# An antibody Fv against a DUF3037 domain-containing protein

The target was a DUF3037 domain-containing protein from Bacteroidota: MPEKTLYEYAVVRLVPRVEREEFINVGVALYCRKNRFANVLFHIDETRAHLLCPDVDLEMIRKHLESFVKICVGDKDGGKLATLDLTERFRWLTANRSTVIQCSPVHPGLCNDPAVTLQLLFEKLVL

The starting Fv had these chains: VH: QVQLQESGPGLVKPSETLSLTCTVSGFSVSSSFLHWVRQAPGKGLEWLGVIRGDGNTYYNTPFTSRLTISVDTSKNQFSLKLSSVTAADTAVYYCARAIAGGLYHWGQGTLVTVSS VL: EIVLTQSPDFQSVTPKEKVTITCRASQSVSNFLHWYQQKPDQSPKLLIKHIFQSVSGIPSRFSGSGSGTDFTLTINSLEAEDAATYYCQQSLNGPYTFGQGTKLEIK

Predicted structure:
């Protein structure tokens, strides 16, 4: 029976007008050092996004989210940040920033399988 | 290491219930997203349903009245029952484990023929 | 239900060529789009997850791209063992759905 392992997650937020501090949840990023796991799931509900900001550029936002995912997983097309080690990538992505894509505070937990946990959190918090 | 293996009768009579078991090793059924997928001879893949880590099931629309997916945690197995079968249910049946929606681990498949 | 439509249904290809297979979704699937390879009498095998992410043990000649509703699997120098049927699959919403498949054969 596998032991539970420590994970950390953050909710990924779309903040179309940073100065207003209004947001919708568009993803979950999860990191588990022991399993060497880091990944992000995302989905933008276009109706909710447009209600929040009628002029939001969803294509630009998707490109930002794709870059966010590439950095998180360490993809070769993720630029210099994607070459950092796993922990540094997650810490950089979840750091407080005044950008259109932001993260919630990091939340710790215990899981048997971080990929399953990521899926369950995504369904609960974003869908 | 991670393995899934389908088992059950290869021949089922029309109007009866098709019953298959997937035996898994290398992970726990209780903490997994477990799927059944089938493929009729010469045809594409058809998703049947899932049992989720919280025990909830979701079935593809055509099968909601005939399909039951269940788990036996003590045996580390999950199963499929499809009632009232016809010749159209003849297919290779696969069990599979999803990780974040992608079906990473597949059984080798078992052919079930529905015939008199 | 989200319908996935692949193109082409069939392609006869020459080794060493670049091969492109497309998958169009009836509505956005975000990054919940995956690709599978199935050889005759074998189980499907996951090739690419979440649009572009590599899978352990899969040759680097396989790559994925796209966003939203339009996705592409690329084989960057086809090898003879790549003759197979390829499927896209979405996992954003239940029911999960597969494309109808694309069969590649060697000329």

The site spanned a target strand (Asn39 to His43), a helix bearing Val69, Lys70 and Val73, and a second helix presenting Ala115, Val116, Gln119, Leu120, Phe122 and Glu123. Loops contributed Asp75, Asn112 and Asp113. VL mainly covered the strand and first helix, while VH faced the second helix and the loop before it.

Antibody residues are marked VH or VL, and unmarked residues belong to the target. Numbering is sequential along each chain. Each mutant was compared with the parent, meaning the best design up to that point. All structures and changes in binding were predicted, and none was measured.

## The CDR1 loops and CDR-L3

The mutant combining VH p.Phe33Leu and VL p.Phe32Leu was inferior by the score. In the parent, VH Phe33 lay against Val116, Gln119 and Leu120, and VL Phe32 bridged Leu41 and Phe122. Leucine is hydrophobic but may cover these surfaces less fully than a ring. The mutant could not be placed reliably, and neither edit could be singled out.

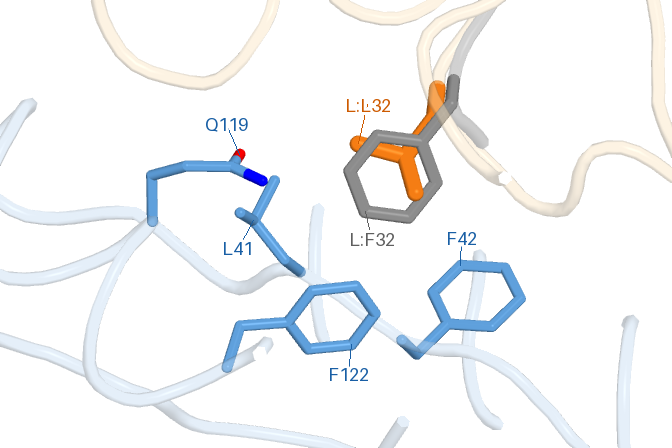
VL p.Phe32Leu is shown with the old side chain in gray, the new one in orange, and target Leu41, Phe42, Gln119 and Phe122 in blue. These views use one predicted model apiece and draw its polar contacts as dashes; the text goes by what most predictions agree on, which may be fewer bonds.

With VL p.Leu92Val, predicted affinity decreased. This CDR-L3 leucine had rested on His43. The shorter, β-branched valine may fit the histidine less well, although no dependable pose showed this.

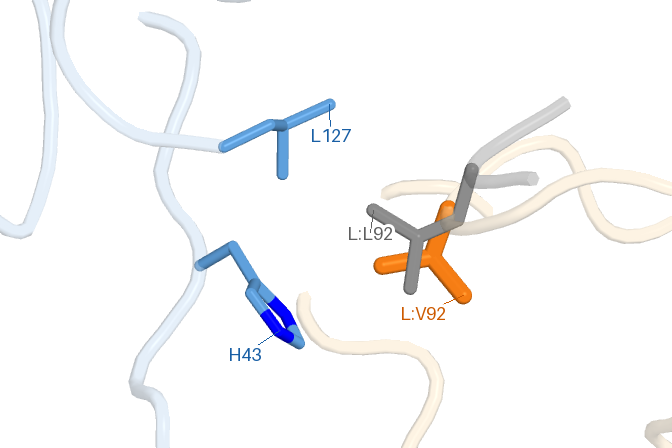
VL p.Leu92Val is shown with His43 and Leu127.

VL p.Tyr96Arg left predicted affinity essentially unchanged and was not retained. The tyrosine had only grazed Gln119, and the arginine only grazed Glu123, so the added positive charge found no steady partner.

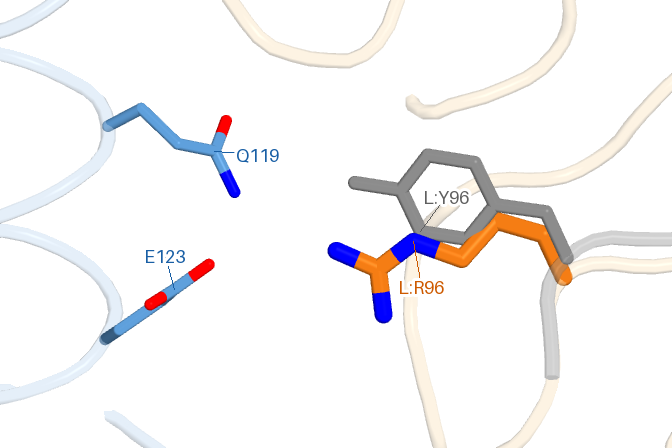
VL p.Tyr96Arg is shown with Gln119 and Glu123.

## Glu123 and the strand backbone

Together, VH p.Arg52Gly and VL p.Asn31Pro were predicted to destabilize the complex greatly. VH Arg52 in CDR-H2 had formed a salt bridge with Glu123, while VL Asn31 in CDR-L1 had hydrogen-bonded to the backbone of Val40 and Phe42. Glycine has no charge and proline no hydrogen-bond donor, so either loss could have mattered. The mutant's own binding geometry remained uncertain.

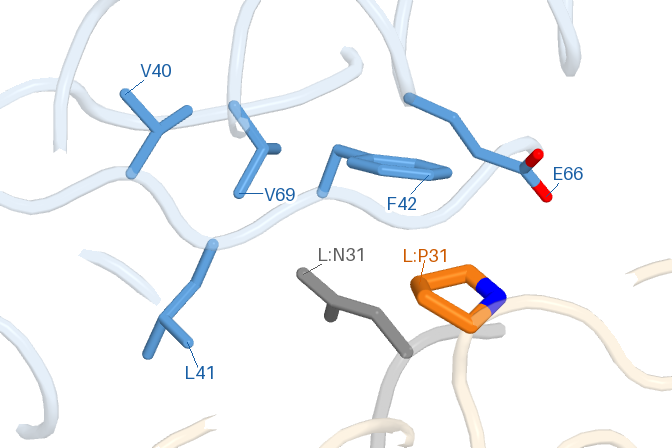
VL p.Asn31Pro is shown with Val40, Leu41 and Phe42.

## CDR-H3 and the CDR2 loops

Predicted affinity fell when VH p.Ile99Leu, VH p.Gly101Pro and VH p.Tyr104Phe were combined with VL p.Asn93Arg. In the parent's CDR-H3, VH Ile99 packed against Ala115 and VH Gly101 skimmed Gln119. The other two positions made no steady contact. Proline may have constrained the loop unfavorably, but without a trustworthy pose the cause stayed open.

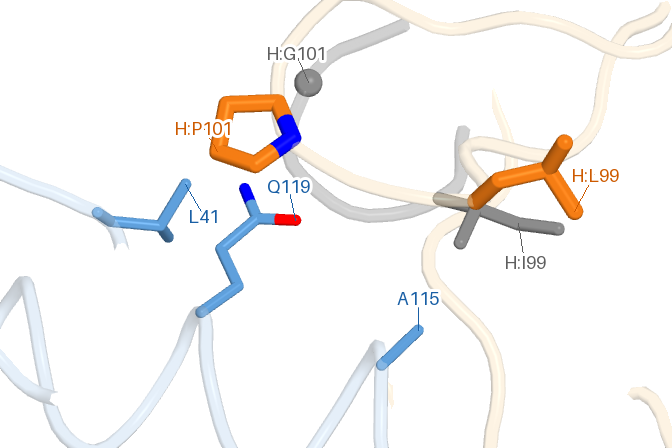
VH p.Gly101Pro and VH p.Ile99Leu are shown with Leu41, Ala115 and Gln119.

The CDR-L2 pair VL p.His50Tyr and VL p.Phe52Arg was far inferior by the score. VL His50 had lightly touched Asn39 and Leu41, whereas VL Phe52 had lain across Val69, Lys70 and Asp75. No reliable complex emerged. Arginine may have been ill suited to a partly nonpolar patch containing a lysine, or the larger tyrosine may have crowded the strand.

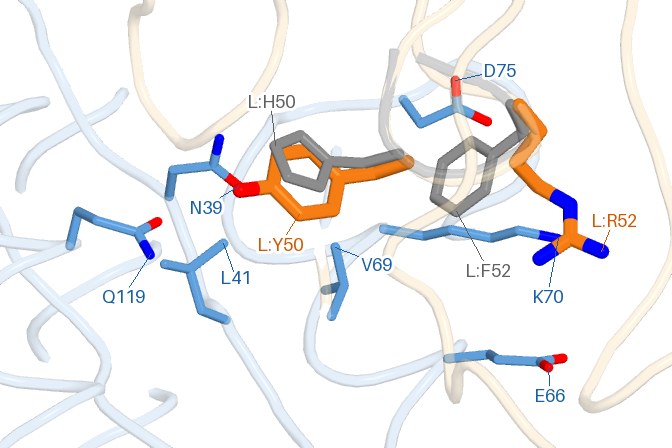
VL p.Phe52Arg and VL p.His50Tyr are laid onto the parent's pose, with Asn39, Leu41, Val69, Lys70 and Asp75.

With VH p.Tyr58Lys and VH p.Ile99Glu, predicted affinity increased greatly, and this mutant became the parent. VH position 58 had no steady contact before or after. VH Glu99 gave up the isoleucine's packing on Ala115 and sat near the like-charged Asp113, so the edited residues' contacts did not explain the gain. Elsewhere, the backbones of VH Ala100 and VH Gly101 gained hydrogen bonds to Gln119, and VH Phe33 reached Glu123. CDR-H3 may have settled more favorably, though neither edit was tested alone.

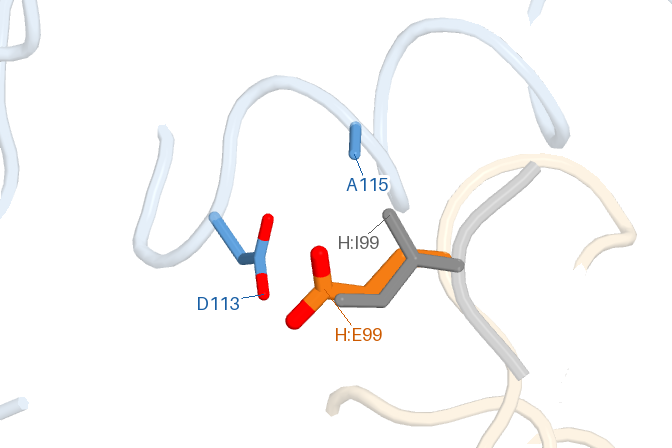
VH p.Ile99Glu is shown with Asp113 and Ala115.

## The VL face

On the new parent, VL p.Leu92Val was predicted to destabilize the complex strongly. Valine still packed against His43, and VH Ala100 even gained contact with Leu41, so the contacts did not account for the penalty. Losses on two parents nevertheless suggested that leucine's length or shape mattered.

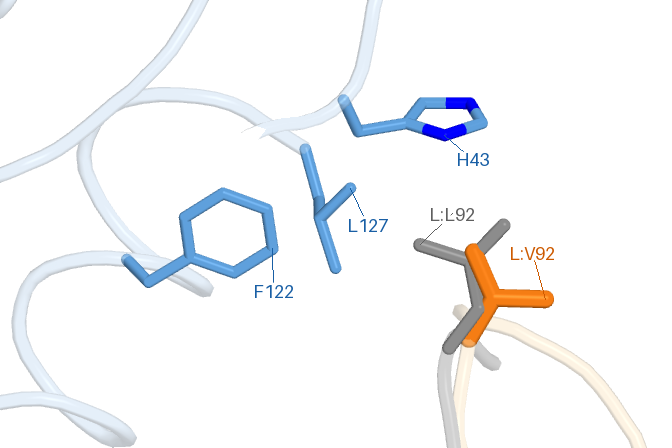
VL p.Leu92Val is shown with His43, Phe122 and Leu127.

VL p.Gln53Leu sharply decreased predicted affinity. The CDR-L2 glutamine had hydrogen-bonded to Asn39. Leucine is similar in size but lacks the amide, making loss of that bond a plausible cause, although the mutant's pose was unresolved.

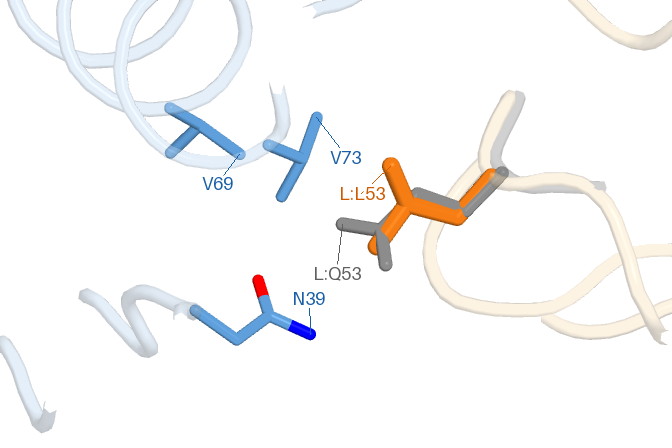
VL p.Gln53Leu is laid onto the parent's pose, with Asn39, Val69 and Val73.

A mutant carrying VH p.Gly101Leu, VL p.Asn31Ile, VL p.Phe32Met and VL p.Phe52Tyr was markedly inferior by the score. VH Leu101 kept the backbone bond to Gln119 and added packing there, and VL Met32 still met Leu41 and Phe122. However, VL Ile31 lay against Leu41 and Phe42 without the asparagine's hydrogen bonds, and VL Tyr52 lost Val69 and Val73. The bonds from VH Ala100 to Gln119 and from VL Ser30 to His43 also disappeared. New packing apparently did not compensate, but the loss could not be assigned to one edit.

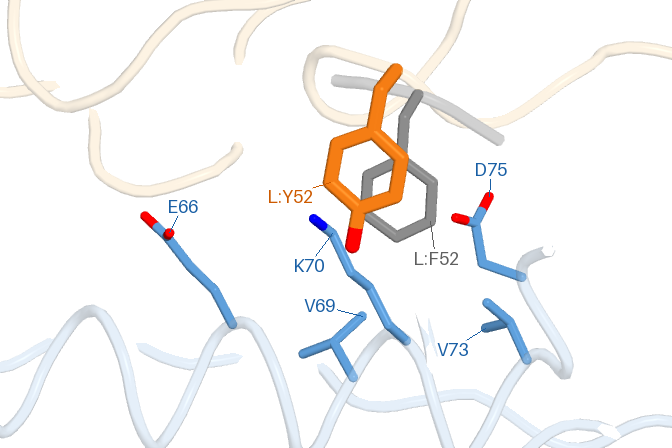
VL p.Phe52Tyr is shown with Val69, Lys70, Val73 and Asp75.

## Around Asn112 and Asn39

VH p.Ser31Asp was predicted to stabilize the complex and was carried forward. The CDR-H1 serine had scarcely reached Asn112 and Val116, whereas aspartate packed against Asn112 and hydrogen-bonded to it. Its longer side chain probably brought an acceptor within reach. Packing also appeared between VH Phe27 and Asp113, VH Glu99 and Ala115, and VH Ala100 and Leu41.

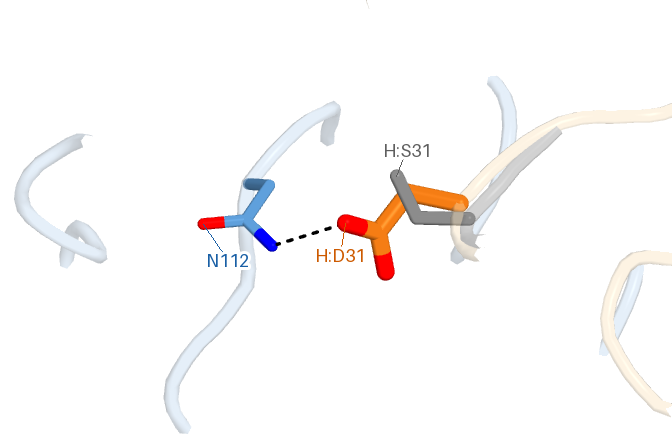
VH p.Ser31Asp is shown with Asn112.

Predicted affinity dropped steeply with VL p.Gln53Ile. Isoleucine exchanged the Asn39 hydrogen bond for packing on Val73. Meanwhile, VL Phe52 lost contact with that valine, and VL Asn31 lost its bond to the Phe42 backbone. Both hydrophobic replacements thus pointed to a need for a polar partner opposite Asn39.

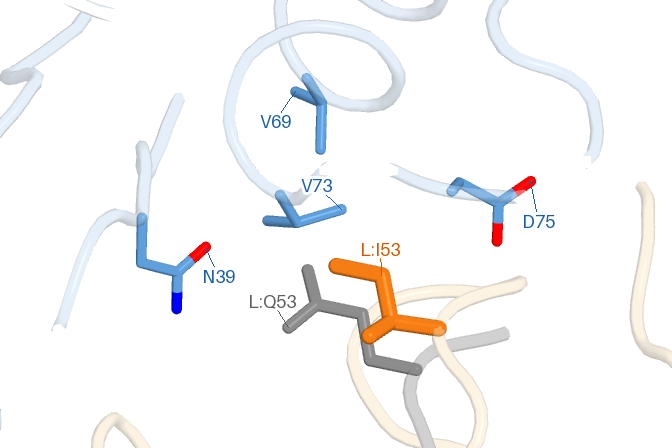
VL p.Gln53Ile is shown with Asn39, Val69, Val73 and Asp75.

## Asp113 and the adjoining helix

The combination of VH p.Ser32Tyr, VH p.Gly53Pro, VH p.Tyr104Ala and VL p.Asn93Lys was superior by the score and became the parent. Where serine had only brushed Val116, VH Tyr32 packed against Val116 and Asp113 and hydrogen-bonded to the latter. VH Pro53 gained contact with Leu120, while the other two positions still lacked steady contacts. These gains may have outweighed the loss of the salt bridge from VH Arg97 to Asp113 and of packing by VH Phe27 and VH Asp31, but no edit was isolated.

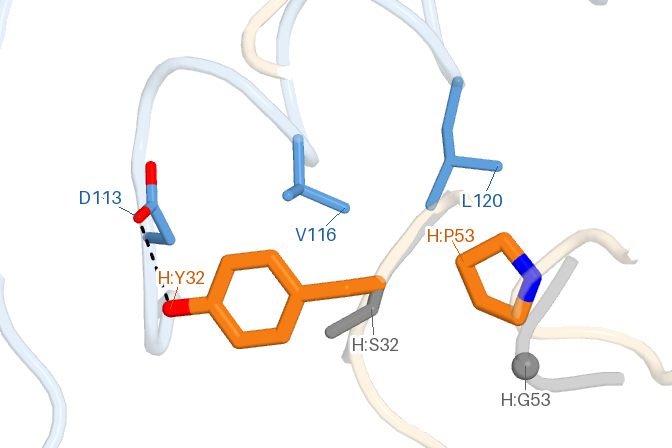
VH p.Ser32Tyr and VH p.Gly53Pro are shown with Asp113, Val116 and Leu120.

Pairing VH p.Glu99Arg with VL p.Leu92Val decreased predicted affinity. The glutamate had made only marginal contact with Ala115, whereas arginine packed there and formed a salt bridge with Asp113. VL Val92 still touched His43. Since valine had twice been unfavorable alone, it may have caused the decline, leaving the arginine's own effect unknown.

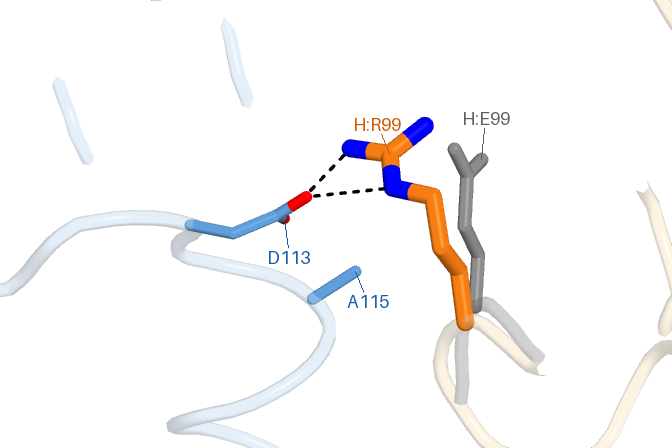
VH p.Glu99Arg is shown with Asp113 and Ala115.

## The interface as a whole

The best design was far superior to the start by the score, and its interface was modelled with confidence. It carried p.Ser31Asp, p.Ser32Tyr, p.Gly53Pro, p.Tyr58Lys, p.Ile99Glu and p.Tyr104Ala in VH, and p.Asn93Lys in VL.

Its chains were: VH: QVQLQESGPGLVKPSETLSLTCTVSGFSVSDYFLHWVRQAPGKGLEWLGVIRPDGNTKYNTPFTSRLTISVDTSKNQFSLKLSSVTAADTAVYYCARAEAGGLAHWGQGTLVTVSS VL: EIVLTQSPDFQSVTPKEKVTITCRASQSVSNFLHWYQQKPDQSPKLLIKHIFQSVSGIPSRFSGSGSGTDFTLTINSLEAEDAATYYCQQSLKGPYTFGQGTKLEIK

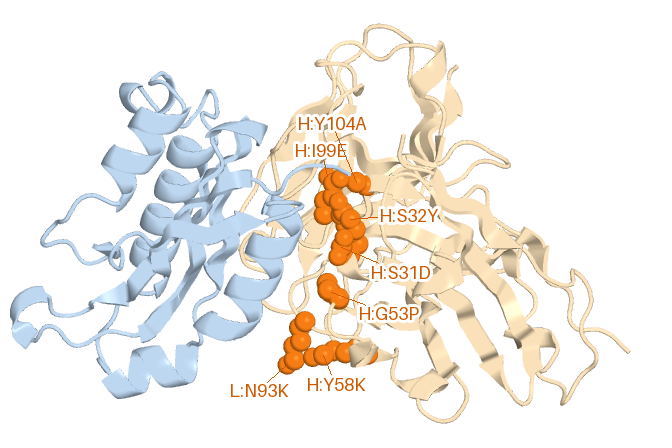
The final complex is shown with the target in pale blue, the Fv in pale orange, and side chains differing from the start as orange spheres.

In VL, the predictions most clearly favored a hydrogen-bonding glutamine at position 53 opposite Asn39, and leucine over valine at 92 against His43. Combined edits also supported keeping the amide of VL Asn31 at the strand backbone and the rings of VL Phe32 and VL Phe52 on hydrophobic patches.

In VH, they favored aspartate at position 31 beside Asn112. Evidence from grouped edits supported VH Tyr32, VH Phe33 and VH Pro53 along the second helix, VH Arg52 opposite Glu123, and the pairing of VH Lys58 with VH Glu99, which came with backbone bonds to Gln119. The predictions disfavored replacing the VL amides with hydrophobic groups, even where new packing appeared, and also disfavored the mutants that removed interface phenylalanines.